Interviewer: What is the target?

Designer: A nonstructural protein from Microviridae sp., possibly just one domain of it.

Interviewer: The target sequence is: MKTELYTIYDSVAQVHNKPFHQTNRNVAIRTTADLTNDPTTEVSKNPEHYSLFYLGTYDDTNASLELAEPMEHVLNCTELVQQ

The starting antibody Fv is: VH: EVQLVQSGAEVKKPGASVKVSCKASGYTFTSSLMYWVRQAPGQGLEWIGEIYISVNIKNFNEKFKSRATLTVDTSTSTAYLELSSLRSEDTAVYYCARGDYDDYWGQGTLVTVSS VL: DIQMTQSPSSLSASVGDRVTITCKASQNDPYSLAWFQQKPGKAPKGLIYSLNRLESGVPSRFSGSGSGTDFTLTISSLQPEDFATYYCQQKYKAVRTFGQGTKVEIK

Structure prediction before any mutation:
């Protein structure tokens, strides 16, 4: 089964957080929205510092990793702040 | 095949409301961002607002925020824009669009506001 | 406030010409920069997203580039179907803003 790999970039620290797997882009967006609106997270405190990137696909049947080149910016977390 | 089919043209008087529908097919409706853009005659594109459907998160152009309502009906895969307190300068073609990735647009709905 | 200034507002060109359209944004956020094509009486069509990534099915003669606040759409060899109006768009802090448009006309 292929899954999609994502990161959240912290523009202040200038690093990507540990990659995470999601079934598809919409699940990645939902996860990022949950982080952005959870008051206990760093993302929710400063959403303008964080953005979601797509890295590529991972196939668990043979451990193959197919990277997007370049990685794809998906959204800035400010777009997911619940009003 | 992805399709966005909008409701037909409307003629309204100033002060009325209009509700434009956008029926989606050919993809998972709840999995996408839907946004709305209008274009007055001879003018450029103006963003109204958007909805991330699966999480019900809405963002608006401040110009429209007090008058625009974005809703969806997931059972019919239909998005709605309602614009209230219409003025003559609201005369435009209104588009729904699926974006930001794998972009598709509805055919447009002409809304004419005249006395 | 995001403001997008496109130039030129219109241009005339011949089939085969290299066409360059510029867009100056008030914010340096290239990943949110997109380009759209619109033909008369038709809905807009996405061409480029995330600064320089082609939408599916868009011919390779279209390309996007830019740095800082200056962004460029290039059509390397203009074709008959490319006569249209082109818009840039930037999304910053959850607000989408379109440029004023550039009309590309047949010479």
């Amino acid at each position: 089964m292929k899954t999609e790999l994502y990161t959240i970039y912290d523009s202040v620290a200038q690093v990507h957080n540990k990659p995470f797997h999601q079934t598809n882009r919409n699940v990645a967006i939902r996860t990022t929205a949950d982080l952005t609106n959870d008051p206990t997270t760093e993302v929710s405190k400063n959403p303008e510092h964080y953005s979601l990137f797509y890295l590529g696909t991972y196939d668990d049947t043979n451990a193959s990793l197919e990277l997007a080149e370049p990685m794809e910016h998906v959204l800035n977390c400010t777009e997911l702040v619940q009003q | 095949e992805v399709q966005l089919v909008q409701s037909g043209a409307e003629v309204k008087k100033p002060g009325a409301s209009v509700k434009v529908s956008c029926k989606a097919s050919g993809y998972t409706f709840t999995s996408s961002l839907m946004y709305w853009v209008r274009q007055a005659p001879g003018q450029g594109l103006e963003w109204i607002g958007e909805i991330y459907i699966s999480v019900n998160i809405k963002n608006f152009n401040e110009k429209f925020k007090s008058r625009a309502t974005l809703t969806v009906d997931t059972s019919t895969s239909t998005a709605y824009l309602e614009l209230s307190s219409l003025r003559s300068e609201d005369t435009a073609v209104y588009y729904c669009a699926r974006g930001d990735y794998d972009d598709y647009w509805g055919q447009g709905t002409l809304v004419t506001v005249s006395s | 406030d995001i403001q997008m200034t496109q130039s030129p507002s219109s241009l005339s060109a011949s089939v085969g010409d290299r066409v360059t359209i510029t867009c100056k944004a008030s914010q340096n956020d290239p990943y949110s920069l997109a380009w759209f094509q619109q033909k008369p009486g038709k809905a807009p069509k996405g061409l480029i997203y995330s600064l320089n990534r082609l939408e599916s099915g868009v011919p390779s003669r279209f390309s996007g580039s830019g740095s800082g606040t200056d962004f460029t759409l290039t059509i390397s060899s203009l074709q008959p179907e490319d006569f249209a109006t082109y818009y840039c768009q930037q999304k910053y802090k959850a607000v989408r803003t379109f440029g004023q448009g550039t009309k590309v006309e047949i010479k």

Where is the site?

Designer: Numbering each chain sequentially, it spans a target helix carrying Arg25 and Asn26, strands carrying Phe53 and Glu72 to Asn76, and a helical turn with Glu79 and Leu80. All structures and binding effects here come from computation, not experiment.

Interviewer: The first candidate changes VH tyrosine 101 to methionine, VL tyrosine 31 to aspartate and VL lysine 91 to asparagine. What happens?

Designer: It ranks far lower, with no reliable pose. Originally, VH Tyr101 in CDR-H3 meets target Arg25 and Val74, VL Tyr31 in CDR-L1 meets Phe53 and His73, and VL Lys91 in CDR-L3 salt-bridges Glu79. Losing two rings and that charge pair together is probably too much.

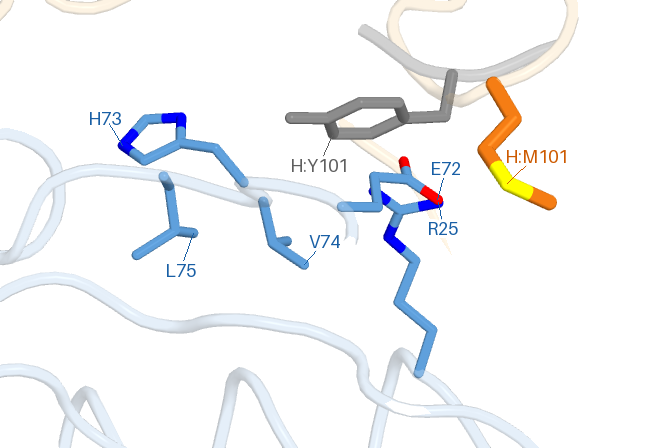
VH tyrosine 101 to methionine near target Arg25 and Val74, with the old side chain gray, the new orange and the target blue. Here and below, any dashes link polar atoms that lie close in one sampled model; the description keeps to bonds found in a majority of the models.

Interviewer: What about VH isoleucine 57 to tyrosine with VL tyrosine 49 to lysine?

Designer: It is predicted to bind worse. VH Ile57 in CDR-H2 normally rests against target Leu80, and framework VL Tyr49 against Glu72. Lysine could complement that acid, but the placement is too uncertain to say.

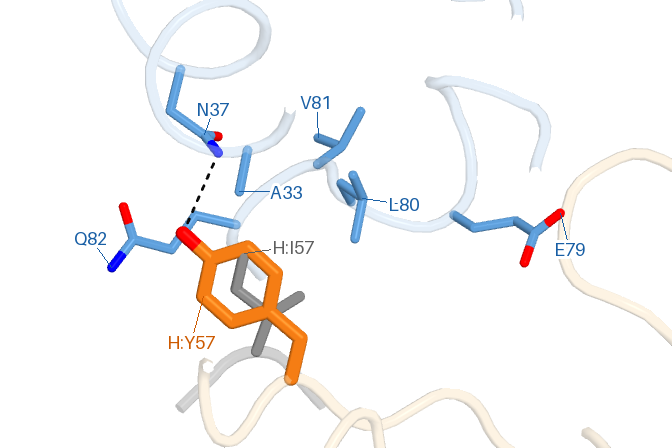
VH isoleucine 57 to tyrosine near target Leu80 and Gln82.

Interviewer: And VH isoleucine 57 to methionine with VL tyrosine 49 to histidine?

Designer: This also ranks lower, without a dependable pose. Methionine stays hydrophobic and histidine keeps a ring, so shape may matter beside target Leu80 or Glu72.

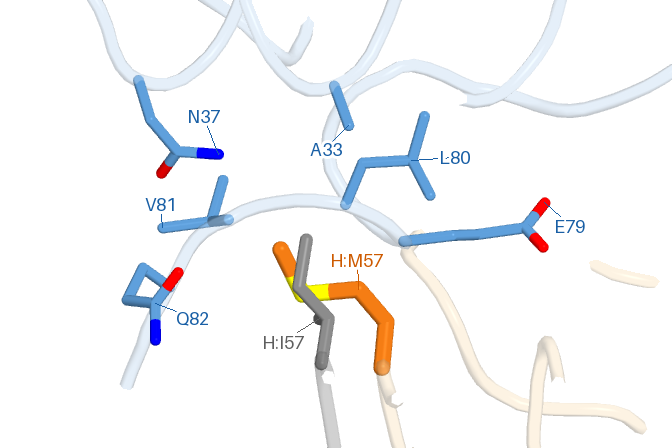
VH isoleucine 57 to methionine near target Leu80 and Gln82.

Interviewer: Next come VH asparagine 59 to arginine, VH tyrosine 101 to threonine, VL tyrosine 31 to phenylalanine and VL alanine 94 to leucine.

Designer: The modelled interface deteriorates sharply. VH Asn59 originally hydrogen-bonds to target Glu79's backbone, and VL Ala94 adjoins that residue. Larger replacements might crowd it, but no trustworthy structure emerges to show this.

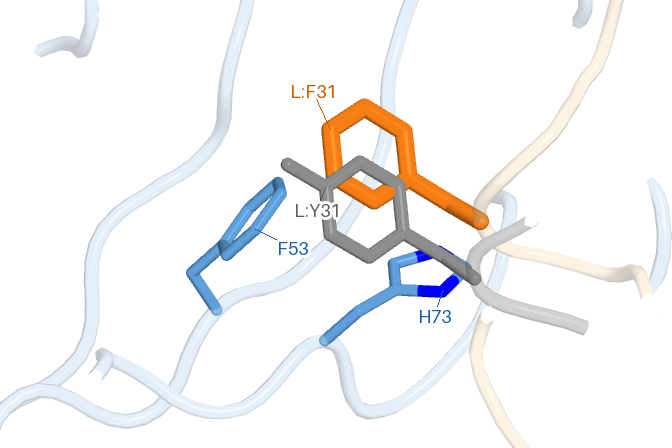
VL tyrosine 31 to phenylalanine near target Phe53 and His73.

Interviewer: How about VH lysine 58 to threonine, VL tyrosine 49 to proline and VL serine 50 to histidine?

Designer: That ranks lower. VH 58 loses a faint touch on target Gln83, VL 49 leaves Glu72, and VL 50 still only grazes His73. Nearby VL hydrogen bonds to Asn76 and Pro70 vanish, perhaps because proline distorts the approach to CDR-L2.

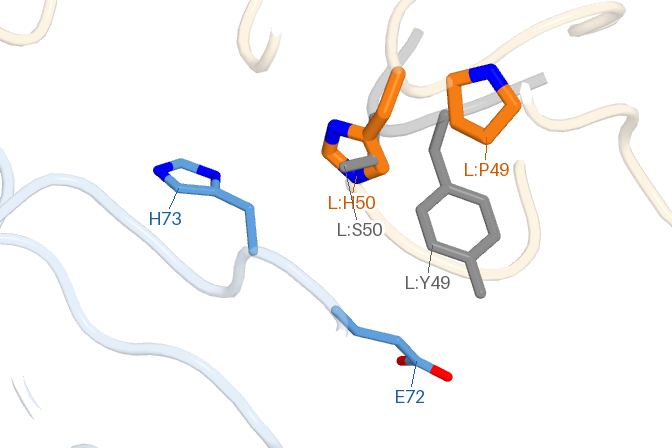
VL serine 50 to histidine and tyrosine 49 to proline near target Glu72 and His73.

Interviewer: And VH valine 55 to isoleucine with VL arginine 53 to asparagine?

Designer: The pair is predicted to be harmless, so the start remains the best design so far. VH 55 keeps target Arg30 but loses Ala33. VL 53, in CDR-L2, trades its Glu72 contact and Pro70 backbone hydrogen bond for simple contact with Pro70. Both positions seem to have some latitude.

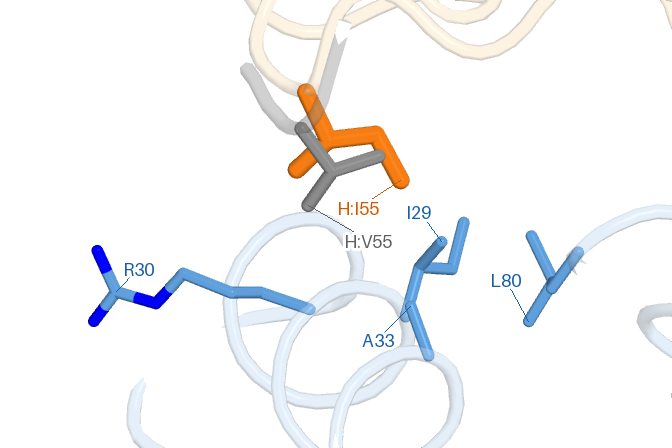
VH valine 55 to isoleucine near target Arg30 and Ala33.

Interviewer: What follows from VH tyrosine 52 to glycine, VL tyrosine 31 to phenylalanine and VL tyrosine 49 to alanine?

Designer: Predicted binding is much worse, and the pose is unresolved. VH Tyr52 in CDR-H2 normally covers target Ile29, Leu75 and Leu80 and hydrogen-bonds to Glu79. Glycine would leave that hydrophobic patch bare, a plausible cause, although VL 49 loses its ring too.

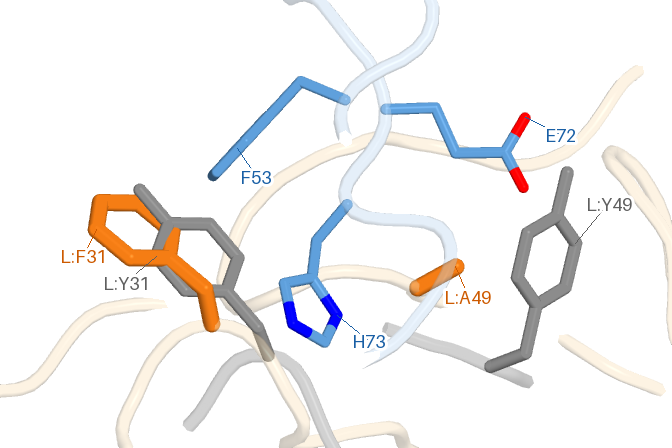
VL tyrosine 31 to phenylalanine and tyrosine 49 to alanine near target Phe53, Glu72 and His73.

Interviewer: Take VH tyrosine 101 to arginine with VL tyrosine 31 to phenylalanine.

Designer: This ranks higher and becomes the best design so far. VH Arg101 gives up target Arg25 and Val74 without finding a stable partner. VL Phe31 keeps Phe53 and His73 and adds Tyr9. Dropping the hydroxyl may suit this aromatic cluster, though it does not rescue the earlier combinations.

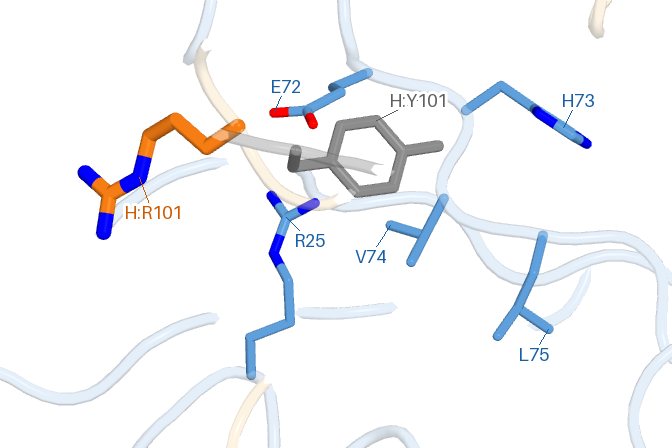
VH tyrosine 101 to arginine near target Arg25, Glu72 and Val74.

Interviewer: From there, what about VH serine 54 to alanine, VL phenylalanine 31 to tyrosine and VL arginine 53 to asparagine?

Designer: The modelled interface deteriorates. VH Ala54 sits closer to target Asn26, but VL Tyr31 loses Tyr9, and VL Asn53 loses Glu72 and the Pro70 hydrogen bond. That fits a preference for phenylalanine without isolating it.

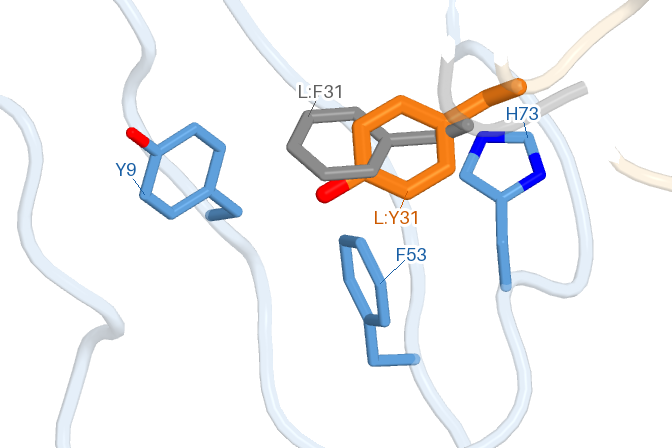
VL phenylalanine 31 to tyrosine near target Tyr9, Phe53 and His73.

Interviewer: Now VH threonine 30 to serine, VH serine 31 to threonine, VH serine 54 to asparagine and VL serine 32 to threonine?

Designer: Together they are predicted to be helpful, and all carry forward. VH Thr31 in CDR-H1 and Asn54 in CDR-H2 turn glancing contacts with target Asn26 into closer ones, with Asn54 hydrogen-bonding to its backbone. VH Ser30 and VL Thr32 stay peripheral, while VH Arg101 reaches Glu72. A snugger polar fit around Asn26 may contribute.

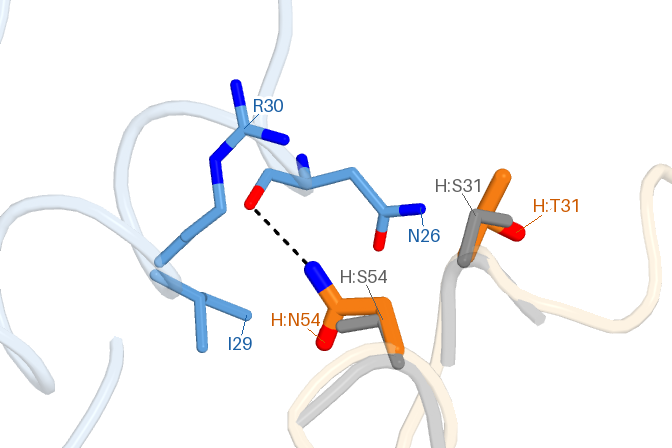
VH serine 54 to asparagine and serine 31 to threonine near target Asn26.

Interviewer: Then VH serine 32 to arginine, asparagine 54 to serine and arginine 101 to lysine?

Designer: It is predicted to bind better, making it the best design so far. VH Ser30 gains a hydrogen bond to target Asn26 as position 54 loses one, while VH Val55 adds Ile29 and Ile57 adds Gln82. Yet VH Arg32 approaches the like-charged Arg25, and Lys101 touches Glu72 without arginine's salt bridge. Any benefit may therefore be indirect.

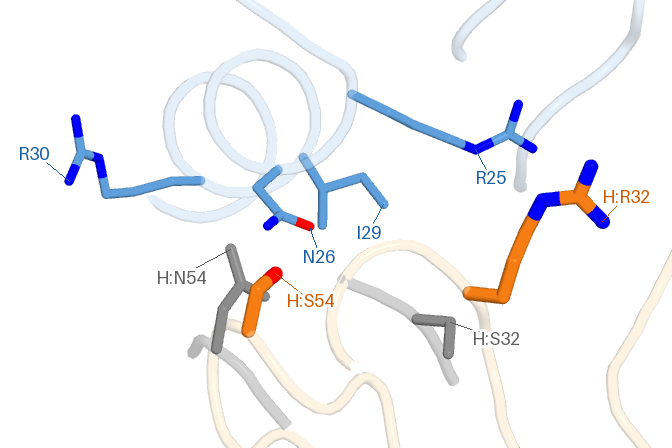
VH asparagine 54 to serine and serine 32 to arginine near target Arg25 and Asn26.

Interviewer: What about VH tyrosine 52 to tryptophan with VL aspartate 29 to glycine?

Designer: It ranks far lower. VH Trp52 keeps tyrosine's contacts and adds target Ile29, but VL Gly29 cannot make aspartate's hydrogen bond to Asn76, and VL Phe31 loses Tyr9 and Phe53. Either a looser CDR-L1 or the bulkier ring could be responsible.

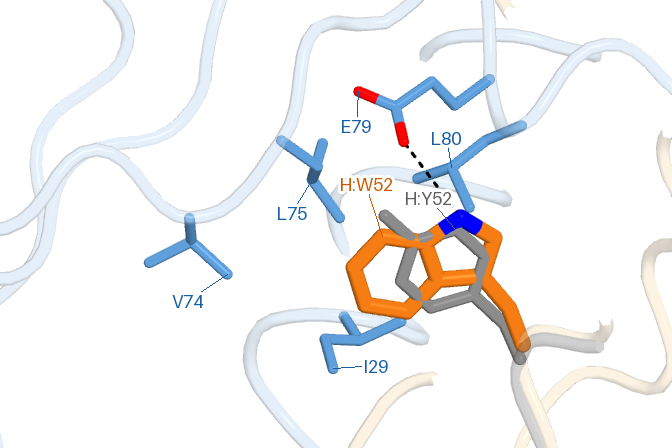
VH tyrosine 52 to tryptophan near target Ile29, Leu75, Glu79 and Leu80.

Interviewer: And VH serine 30 to threonine with VH lysine 101 to tyrosine?

Designer: These reversions are predicted to be harmful. VH Thr30 loses the hydrogen bond to target Asn26, though Ser54 gains one. VH Tyr101 meets Arg25 instead of Glu72, and VH Asp100 nears the like-charged Glu79. A positive residue may better suit these acidic surroundings.

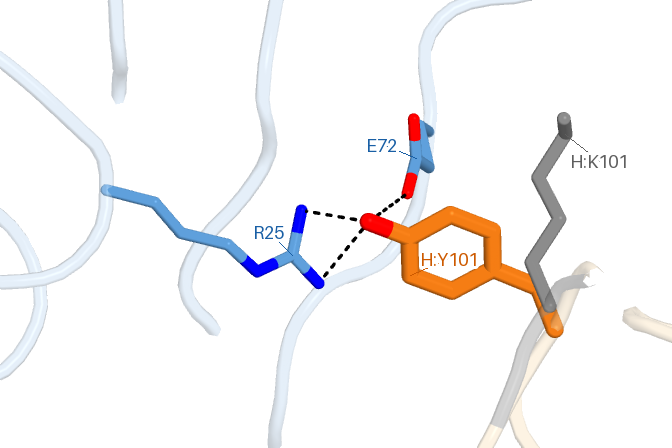
VH lysine 101 to tyrosine near target Arg25 and Glu72.

Interviewer: Consider VH threonine 31 to serine, VH arginine 32 to alanine, VH tyrosine 52 to phenylalanine and VL arginine 53 to asparagine.

Designer: The ranking hardly moves, so none is kept. Hydrogen bonds to target Asn26 and Glu79 disappear, but VH Phe52 retains the hydrophobic contacts and adds Ile29. VH Ala32 removes one like-charge pairing, and VL Asn53 shifts from Pro70 to Glu72. Gains and losses may cancel.

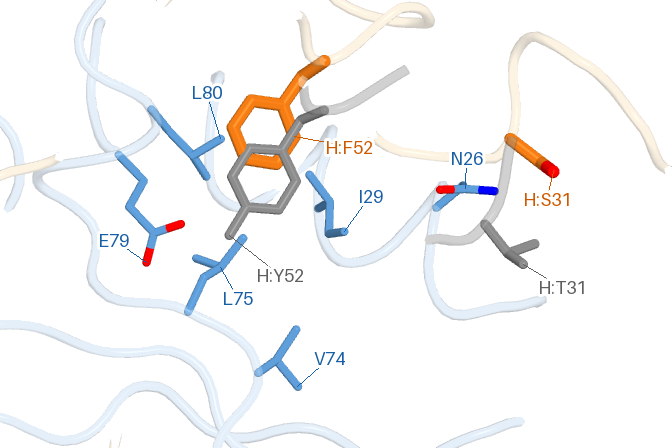
VH tyrosine 52 to phenylalanine and threonine 31 to serine near target Asn26, Leu75 and Glu79.

Interviewer: What about VH tyrosine 52 to phenylalanine with VH isoleucine 57 to valine?

Designer: The modelled interface deteriorates greatly. VH Phe52 loses the hydrogen bond to target Glu79, and the shorter Val57 keeps Leu80 but misses Gln82. Since phenylalanine is tolerated in the previous combination, valine or the pairing is suspect, though these small losses hardly explain such a drop.

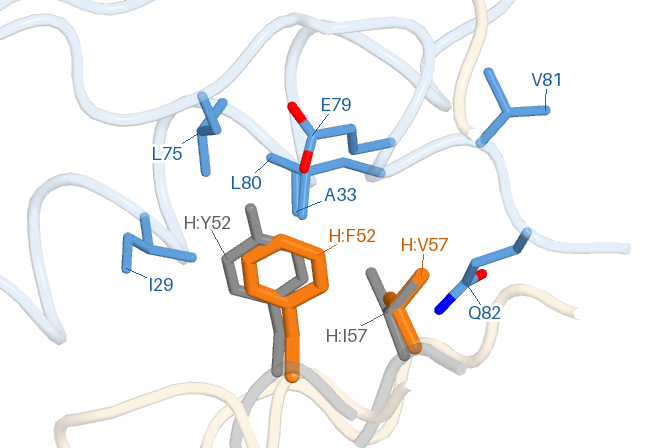
VH tyrosine 52 to phenylalanine and isoleucine 57 to valine near target Glu79, Leu80 and Gln82.

Interviewer: And VH arginine 32 to glutamate with VL lysine 93 to asparagine?

Designer: Predicted binding is essentially unchanged. VH Glu32 removes the like-charge pairing but only brushes target Arg25. VL 93 in CDR-L3 loses a faint contact with Glu48 and still skims Thr78. Charge seems to matter little at these edges.

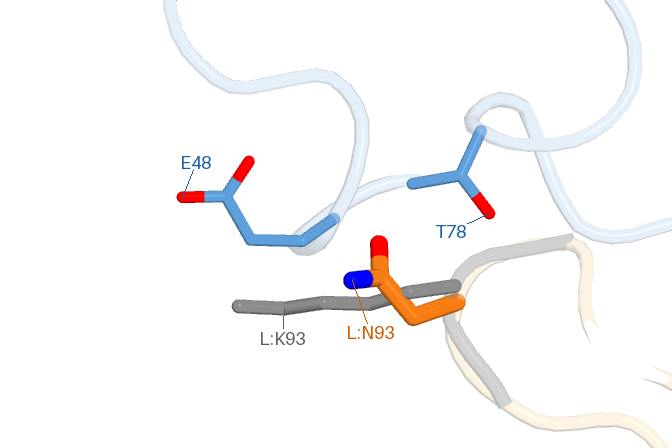
VL lysine 93 to asparagine near target Glu48 and Thr78.

Interviewer: Which design is best overall?

Designer: The one with VH Ser30, Thr31, Arg32 and Lys101, plus VL Phe31 and Thr32, with VH 54 back at serine. It ranks far higher than the start and has a confidently predicted interface: VH: EVQLVQSGAEVKKPGASVKVSCKASGYTFSTRLMYWVRQAPGQGLEWIGEIYISVNIKNFNEKFKSRATLTVDTSTSTAYLELSSLRSEDTAVYYCARGDKDDYWGQGTLVTVSS VL: DIQMTQSPSSLSASVGDRVTITCKASQNDPFTLAWFQQKPGKAPKGLIYSLNRLESGVPSRFSGSGSGTDFTLTISSLQPEDFATYYCQQKYKAVRTFGQGTKVEIK

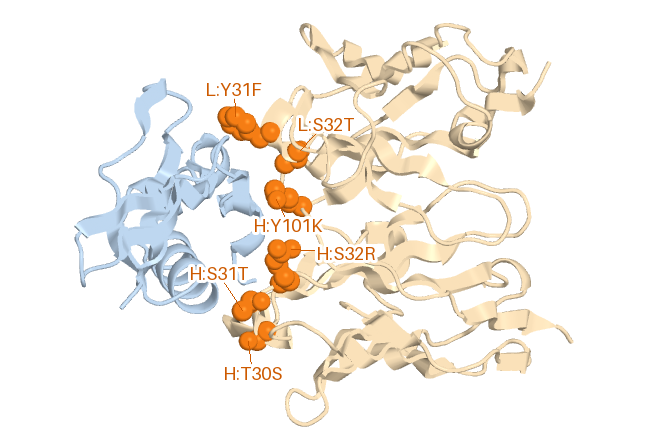
The whole final complex, with the target pale blue, the binder pale orange and side chains that differ from the start as orange spheres.

Interviewer: So what does this target want?

Designer: The predictions favor tyrosine at VH 52 and isoleucine at VH 57 over the target's Leu75 and Leu80 patch, and phenylalanine at VL 31 against Tyr9, Phe53 and His73. They favor small polar residues at VH 30, 31 and 54 around Asn26, and a positive side chain at VH 101 near Glu72. The best design also retains VL Asp29 for Asn76, and VH Asn59, VL Lys91 and VL Ala94 around Glu79.

Because changes come in groups, individual preferences remain inferences. VH 32 and VL 53 look more forgiving, but the predictions argue against combinations that replace VH Ile57 or VL Tyr49, greatly resize VH 52, or strip the polar partners from Asn76 and Glu79.